Side-chain replacements in a minibinder against a pseudouridine synthase

The binder covered a largely nonpolar surface on a pseudouridine synthase from an Oceanospirillaceae bacterium. This surface combined two loops with neighbouring helices and had charged side chains at its margins. The 67-residue binder met it mainly through its second and third helices. All structures and outcomes were computed predictions, with nothing measured at the bench.

Target sequence: MATAQAAQLLRELGVLQREIQNVGLWSDLSPSEEAMMSSQPFCCDSMSFTSWLQWIFVPRMLYMIESESALPGKSAMHPMAVEALAEMQEQAKGVLDSVKRLDVLISA

Starting binder sequence: SSPDEEFEDAVLEEFEREPGDPDAARYVAFVRQLLRRMRRRGVPPEERREFLREALEHYPFWAFIRR

The two are predicted to dock like this:
């Protein structure tokens, strides 16, 4: 991935972490090994969407940035994040906005 | 079912025809569940079609990340 894209992604991942922290959903305790092995989209059967962001998405993105890996294509997480966080949409606005910006940066 | 629901189902069935990919079947089932929720809440067909297009475009990224 391009150097400017990598820098923007790193900054936005930091924003994402802060937004999840702001709503009190950033956890010190990882999901179980079984939960992490879910085959469902976003591990929707075993963890919350914000846990998936914290424990799967963010670490994977950091690895890809550090290894200078090519991104696999277009990202459109935001529409699905809106559905997953529908019952706390006002409280989670910062998280949703950050996910949308990540979609744009990944798809650039 | 309505013509819009038939269109949505036909698109997902075509996507799921990719041979030997159980991840595609799971992803399609997940997207169907989200579309059903959207229809129940009265989301207009035009928005559901855009959602569907975006969700299927995201599949390769999701499949890559989950690994």
């Amino acid at each position: 991935m391009a150097t400017a894209q990598a820098a923007q992604l790193l900054r936005e991942l930091g924003v994402l972490q802060r937004e999840i922290q702001n709503v009190g959903l950033w956890s010190d305790l990882s999901p179980s090994e079984e939960a992490m092995m879910s085959s469902q989209p976003f591990c929707c059967d075993s963890m919350s969407f914000t846990s998936w962001l914290q424990w799967i998405f963010v670490p994977r993105m950091l690895y890809m940035i550090e290894s200078e890996s090519a991104l696999p294509g277009k990202s459109a997480m935001h529409p699905m994040a809106v559905e997953a966080l529908a019952e706390m949409q006002e409280q989670a606005k910062g998280v949703l906005d950050s996910v949308k910006r990540l979609d744009v940066l990944i798809s650039a | 079912s309505s013509p819009d629901e038939e269109f949505e189902d036909a698109v997902l069935e075509e996507f799921e025809r990719e041979p030997g990919d159980p991840d595609a079947a799971r992803y399609v089932a997940f997207v169907r569940q989200l579309l059903r929720r959207m229809r129940r809440r009265g989301v207009p067909p035009e928005e559901r079609r855009e959602f569907l297009r975006e969700a299927l475009e995201h599949y390769p990224f999701w499949a890559f990340i989950r690994r």

In the starting model, binder helix 2 reached from the target's Ser39 and Pro41 across Met80 to Glu83. Helix 3 ran from the target's Pro79 past Pro72 to Arg60. Every replacement was made in the binder, and each mutant was compared with the parent sequence, meaning the best design up to that point.

Mutant 1. Under Phe61Leu + Arg67Glu, predicted affinity for the target went down. In helix 3, Phe61 had touched the target's Phe57, Pro72, Ser75 and Ile106, whereas the smaller leucine reached only Pro72 and Ser75. At the binder's tail, position 67 lost its backbone hydrogen bond to target Arg60, although the backbone of binder Phe64 gained one. Either replacement could have been responsible, and neither was kept.

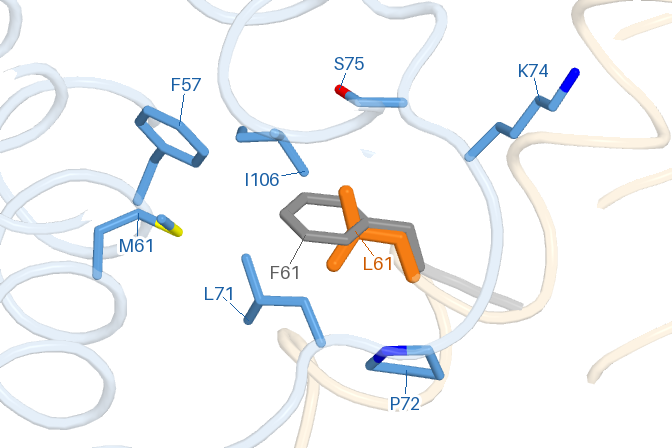
Phe61Leu near target Phe57, Pro72, Ser75 and Ile106, with the old side chain gray, the new one orange and target residues blue. Throughout, dashed lines are the polar contacts of just the one model drawn; the discussion ignores those that don't recur across predictions.

Mutant 2. After His58Leu, the binder was predicted to hold the target about as tightly as the parent sequence did. This helix 3 histidine had rested against the target's Ser75, Ala76, Met77 and Met80, with a hydrogen bond to the Ala76 backbone. Leucine gave up the bond, kept the packing and added target Phe42. Nonpolar contact apparently made up for the polar one. The parent sequence stayed unchanged.

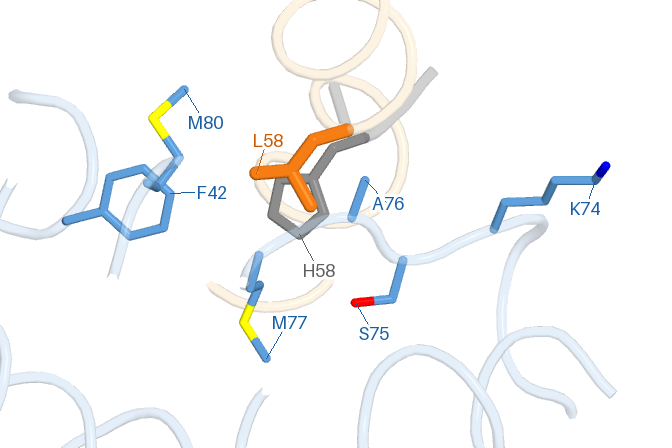
His58Leu among target Phe42, Ser75, Ala76, Met77 and Met80.

Mutant 3. Introducing Tyr27His + Arg66Pro sharply lowered predicted binding, and the complex could not be modelled reliably. Tyr27 in helix 2 had lain against target Pro41, while Arg66 only grazed target Ser39. Histidine offered a smaller, more polar ring, and proline may have distorted the end of helix 3. Their effects could not be separated, and both were dropped.

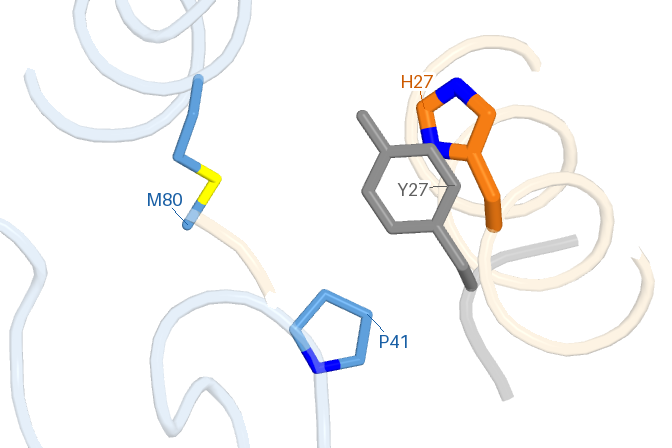
Tyr27His beside target Pro41 and Met80.

Mutant 4. Under Arg26Leu + Phe30Ile + Trp62Leu, computed affinity fell steeply, leaving no dependable binding geometry. Arg26 had hydrogen-bonded to target Ser39, Phe30 had covered the target's Pro41, Phe42, Cys44 and Met80, and Trp62 had also leaned on Pro41. The mutant removed a hydrogen-bond donor and two aromatic rings around the same target loop, any of which might have mattered. It was discarded.

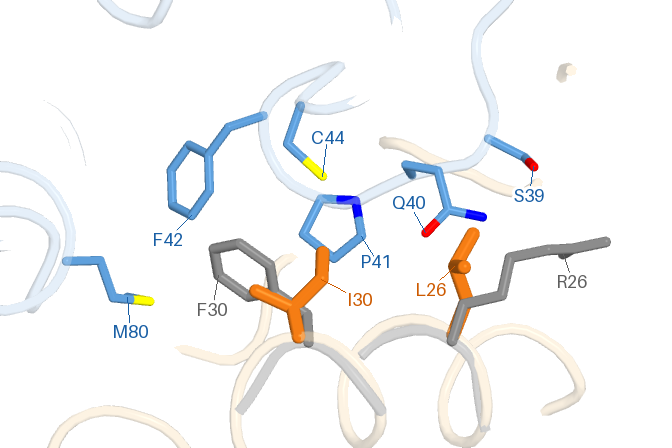
Phe30Ile and Arg26Leu, laid onto the parent pose, near target Ser39, Pro41, Phe42, Cys44 and Met80.

Mutant 5. After His58Asn + Phe64Leu, the modelled hold on the target was about as tight as that of the parent sequence. Asparagine preserved the hydrogen bond to the target's Ala76 backbone but no longer packed against Ser75 or Met77. Leu64, in helix 3, touched target Met64 and Pro72 as phenylalanine had, and its backbone bonded to target Arg60. Binder Glu57 and Phe61 picked up target Lys74 and Met77, respectively. Neither original ring seemed essential, but the pair was not adopted.

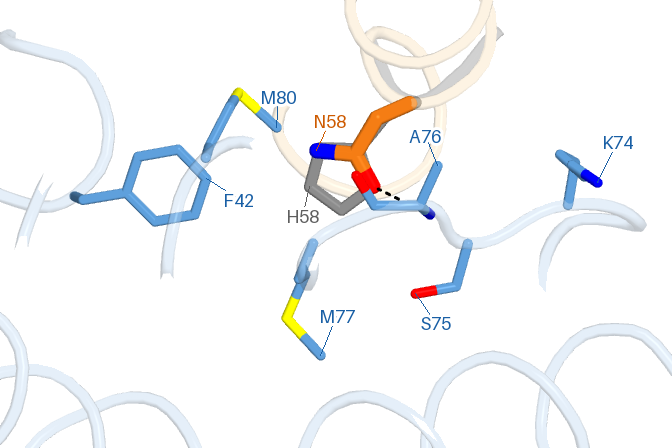
His58Asn beside target Ser75, Ala76, Met77 and Met80.

Mutant 6. Introducing Phe30Leu + His58Leu greatly reduced predicted binding, and no trustworthy complex emerged. Because His58Leu alone had been neutral, suspicion fell on Phe30Leu. Leucine probably could not span the space between target Pro41, Phe42, Cys44 and Met80 as the broad ring had. That reading also fitted mutant 4, which carried isoleucine here. The parent sequence was retained.

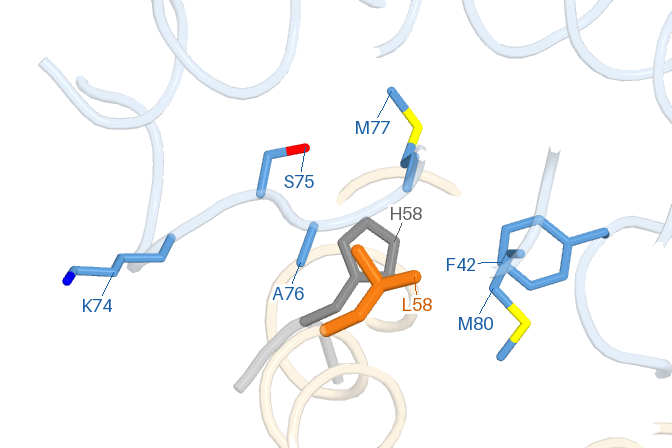
His58Leu with target Phe42, Ala76, Met77 and Met80.

Mutant 7. Under Tyr27Trp + His58Leu + Phe61Leu, predicted affinity went up. Tyrosine had touched only target Pro41, but the larger tryptophan extended to Phe42 and Met80. Leu58 kept the histidine's packing without its hydrogen bond, and Leu61 again settled on target Pro72 and Ser75. The wider reach of Trp27 was a plausible source of the gain, though it was never tested alone. All three replacements entered the parent sequence.

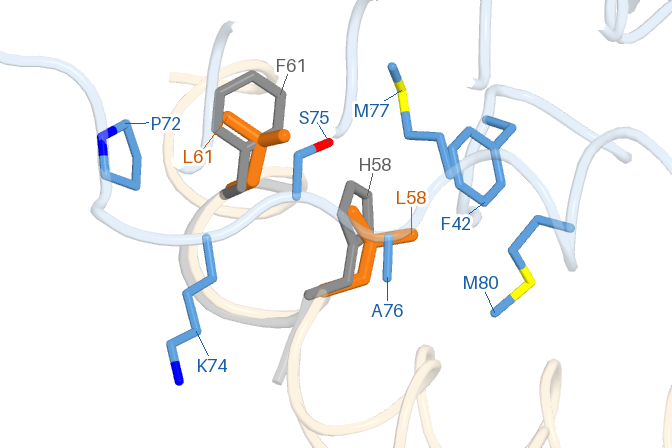
His58Leu and Phe61Leu along target Pro72, Ser75, Ala76, Met77 and Met80.

Mutant 8. After Leu34Gln + Ile65Arg, the binder was predicted to hold far more loosely than the parent sequence, with no reliable placement on the target. Leu34 in helix 2 had touched target Met80. Ile65 in helix 3 had nestled against target Trp52, Phe57 and Arg60, with a backbone hydrogen bond to Arg60. Both replacements put polar groups into nonpolar contacts, and arginine also brought like charge toward Arg60. Neither was carried forward.

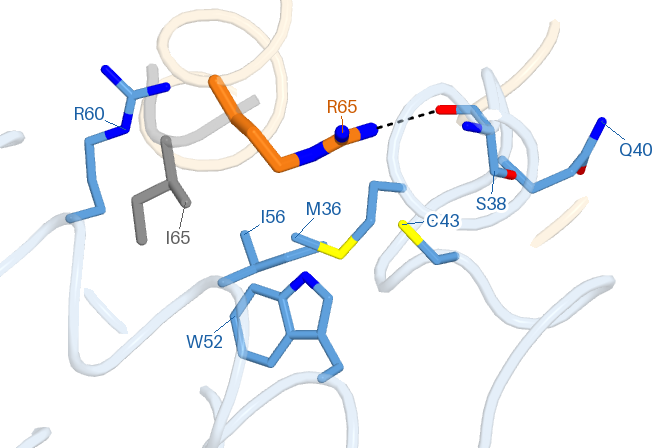
Ile65Arg near target Trp52, Ile56 and Arg60.

Mutant 9. Introducing Arg26Phe lowered predicted binding by a large margin. Phenylalanine still touched target Ser39 but could not form the arginine's hydrogen bond, and a new contact between binder Leu61 and target Ile106 did not compensate. This lone replacement suggested that the serine needed a polar partner from helix 2, consistent with mutant 4. Arg26 stayed.

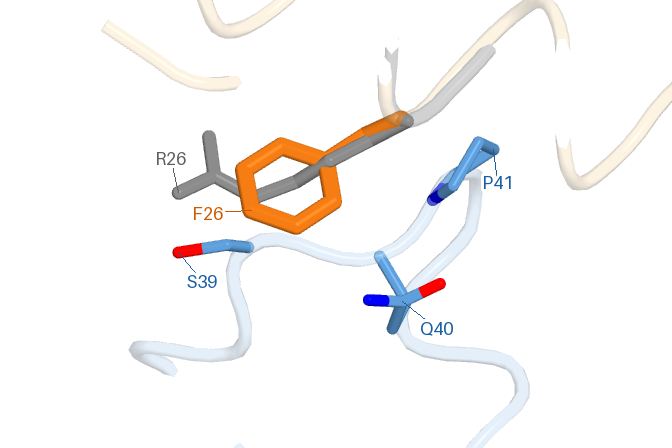
Arg26Phe beside target Ser39, Gln40 and Pro41.

Mutant 10. Under Leu61Val, computed affinity dropped sharply, and the binder's placement became uncertain. Leucine had reached target Pro72 and Ser75, as had phenylalanine before it. Valine is shorter and branches next to the backbone, which also suits a helix less well. Lost reach or a disturbed helix 3 could therefore have explained the result. Leu61 was kept.

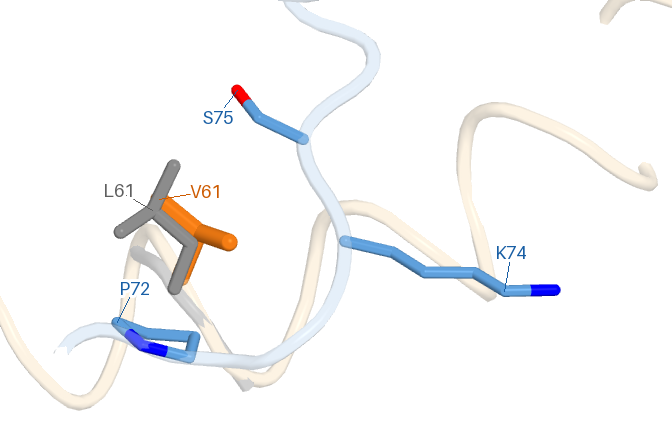
Leu61Val facing target Pro72, Lys74 and Ser75.

Mutant 11. After Ile65Lys, the predicted hold was much looser than that of the parent sequence, and no credible complex was obtained. Lysine would have placed a positive charge where isoleucine had fitted against target Trp52, Phe57 and the positively charged Arg60. Together with mutant 8, this suggested that the site needed a nonpolar side chain. Ile65 remained.

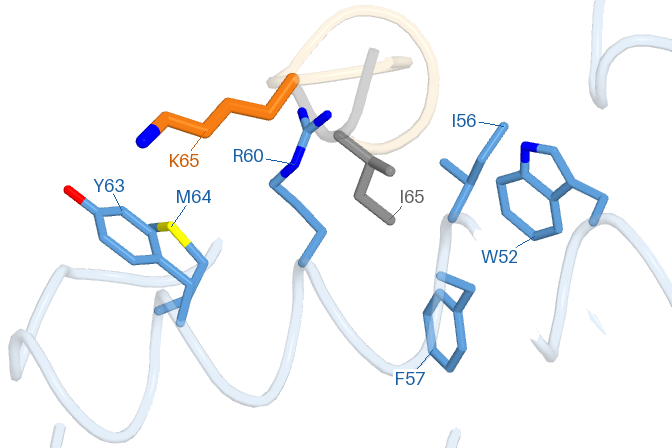
Ile65Lys, laid onto the parent pose, near target Trp52, Ile56, Phe57 and Arg60.

Mutant 12. Introducing Met38Gln raised predicted binding. The methionine in helix 2 had simply rested against target Glu83. Glutamine, of similar length, kept that contact and added a hydrogen bond. An amide donor probably suited the carboxylate better than a nonpolar side chain did. Gln38 joined the parent sequence.

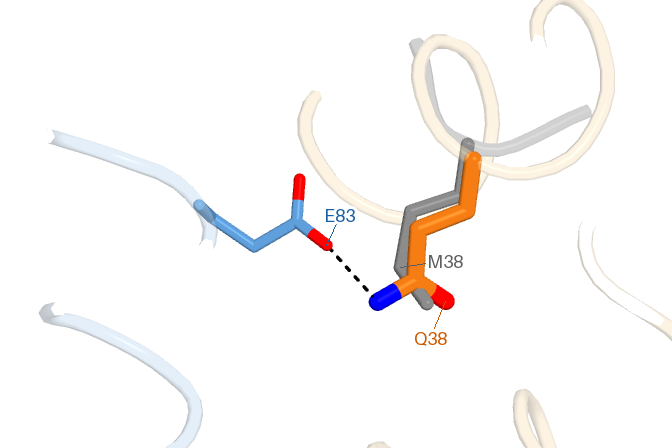
Met38Gln next to target Glu83.

Mutant 13. Under Phe64Arg, modelled affinity rose. Arginine preserved the ring's contacts with target Met64 and Pro72 and added a hydrogen bond to the backbone of target Ala70. Binder Arg66 also gained a bond to the backbone of target Ser38. These additions apparently outweighed the new charge's closeness to target Arg60. Unlike its neighbour 65, position 64 accepted a positive charge, perhaps because its tip could find a polar partner. Arg64 was carried forward.

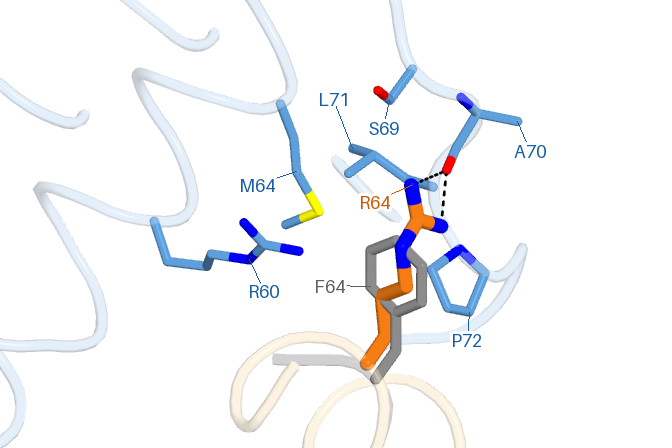
Phe64Arg among target Arg60, Met64, Ala70 and Pro72.

Mutant 14. After Val28Ala + Ala55Met, the binder was predicted to hold the target more tightly than the parent sequence did. Position 28 in helix 2 had no consistent target contact before or after. In helix 3, Ala55 had scarcely reached target Met80, whereas methionine packed against it. Binder Leu58 gained contact with Met80 and Leu34 with target Glu83, while binder Trp27 and Phe51 lost Met80. Better filling around Met80 was a reasonable explanation, but an indirect effect of Ala28 could not be excluded. Both were adopted.

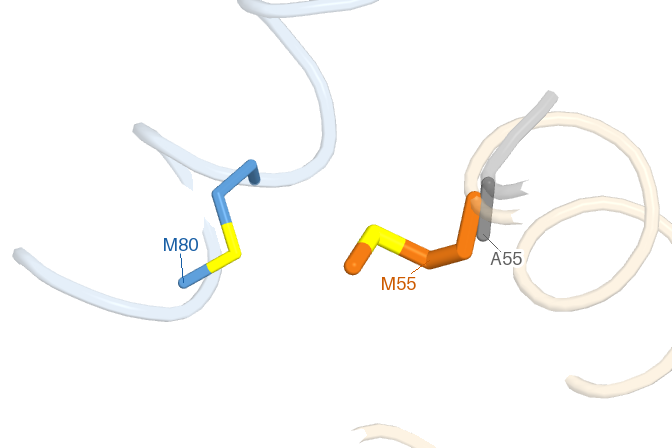
Ala55Met beside target Met80.

Mutant 15. Introducing Gln38Met + Glu54Trp + Leu61Glu cut predicted binding severely and left the docking unresolved. The mutant removed the Gln38 hydrogen bond to target Glu83, put a bulky ring where Glu54 had touched target Pro79, and placed a charge where Leu61 had met target Pro72. The first replacement undid an earlier gain, but the shares of the loss were unknown. None was kept.

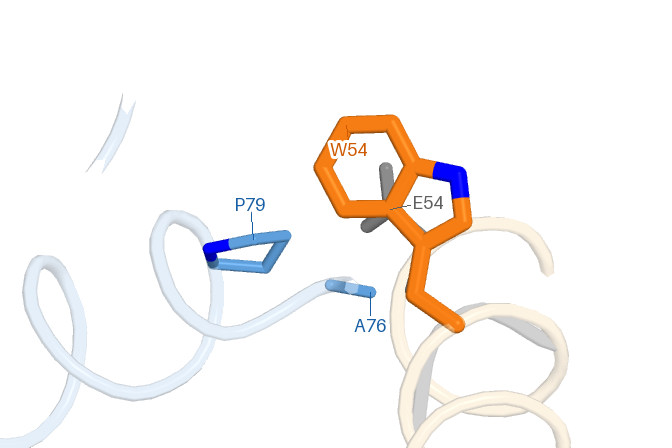
Glu54Trp, laid onto the parent pose, near target Ala76 and Pro79.

Mutant 16. Under Leu34Met, predicted affinity declined. Leucine had touched target Met80 and Glu83, while methionine made no lasting contact. Binder Leu58 also lost Met80, and the Ile65 backbone lost its hydrogen bond to target Arg60. Nonpolar character alone seemed insufficient, and the compact, branched leucine may have helped seat the wider interface. Leu34 was retained.

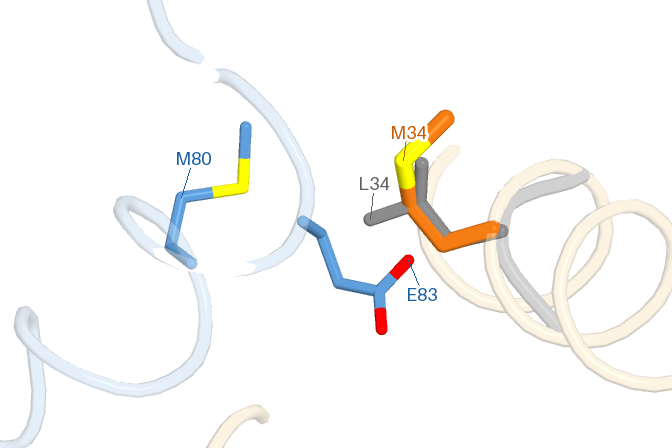
Leu34Met near target Met80 and Glu83.

Mutant 17. After Leu58Phe + Trp62Phe + Ile65Asp, the computed hold was far weaker than that of the parent sequence, without a believable bound arrangement. Leu58 had packed against target Ala76, Met77 and Met80, and Trp62 against target Pro41, Phe42 and Trp52. The replacements enlarged the first and shrank the second. Aspartate might have complemented target Arg60, but it would also have put a charge beside Trp52 and Phe57. The result fitted the earlier losses with charge at position 65 without isolating that cause. The mutant was set aside.

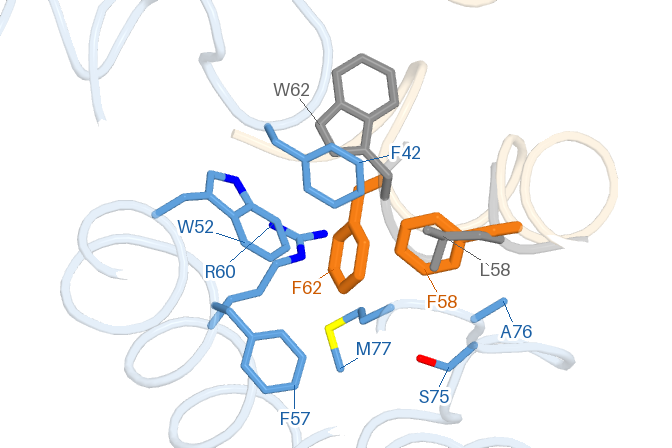
Leu58Phe and Trp62Phe among target Phe42, Trp52, Phe57, Ala76 and Met77.

Mutant 18. Introducing Glu54Tyr left predicted binding essentially intact. Tyrosine kept the glutamate's contact with target Pro79 and added Ala76. The contacts did not explain why this extra coverage brought no benefit, though the position evidently tolerated both an acid and this ring. The parent sequence stayed unchanged.

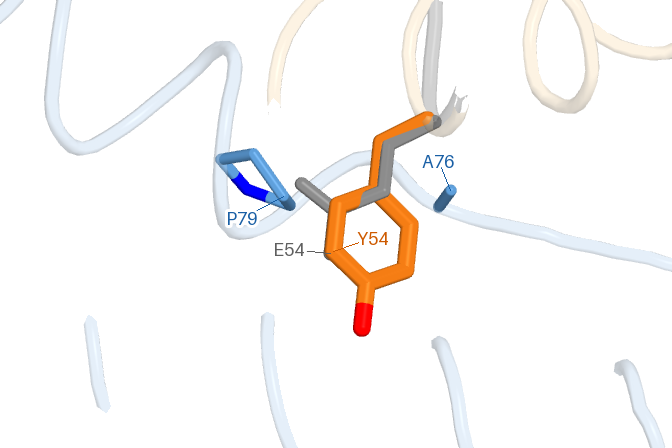
Glu54Tyr beside target Ala76 and Pro79.

The best design overall was mutant 14, which carried Tyr27Trp + Val28Ala + Met38Gln + Ala55Met + His58Leu + Phe61Leu + Phe64Arg. It was predicted to bind far better than the starting design, and its interface was modelled with confidence.

Final binder sequence: SSPDEEFEDAVLEEFEREPGDPDAARWAAFVRQLLRRQRRRGVPPEERREFLREMLELYPLWARIRR

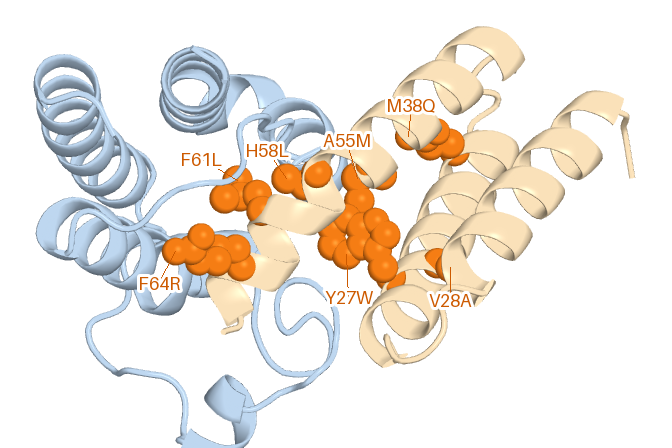
The final complex, with the target pale blue, the binder pale orange and the side chains that differ from the start shown as orange spheres.

For this target, the predictions favored a nonpolar centre with well-placed polar partners around it. The binder's aromatic Trp27, Phe30 and Trp62 covered the target's Pro41 and Phe42, while Phe30, Leu34, Met55 and Leu58 surrounded target Met80. Binder Leu61 met target Pro72, and Ile65 fitted against target Trp52 and Phe57. The support for Trp27, Met55 and Trp62 came only from contacts and combined replacements. At the margins, the models favored hydrogen-bond donors on the binder: Arg26 for target Ser39, Gln38 for target Glu83 and Arg64 for the target's Ala70 backbone. Binder Arg41 formed a salt bridge with Glu83 but was never varied. Positions 54 and 58 allowed some latitude.

The predictions argued most directly against phenylalanine at binder position 26, methionine at 34, valine at 61 and lysine at 65. With less certainty, they also disfavored trading the ring at 30 for an aliphatic side chain, or placing a charge of either sign at 65.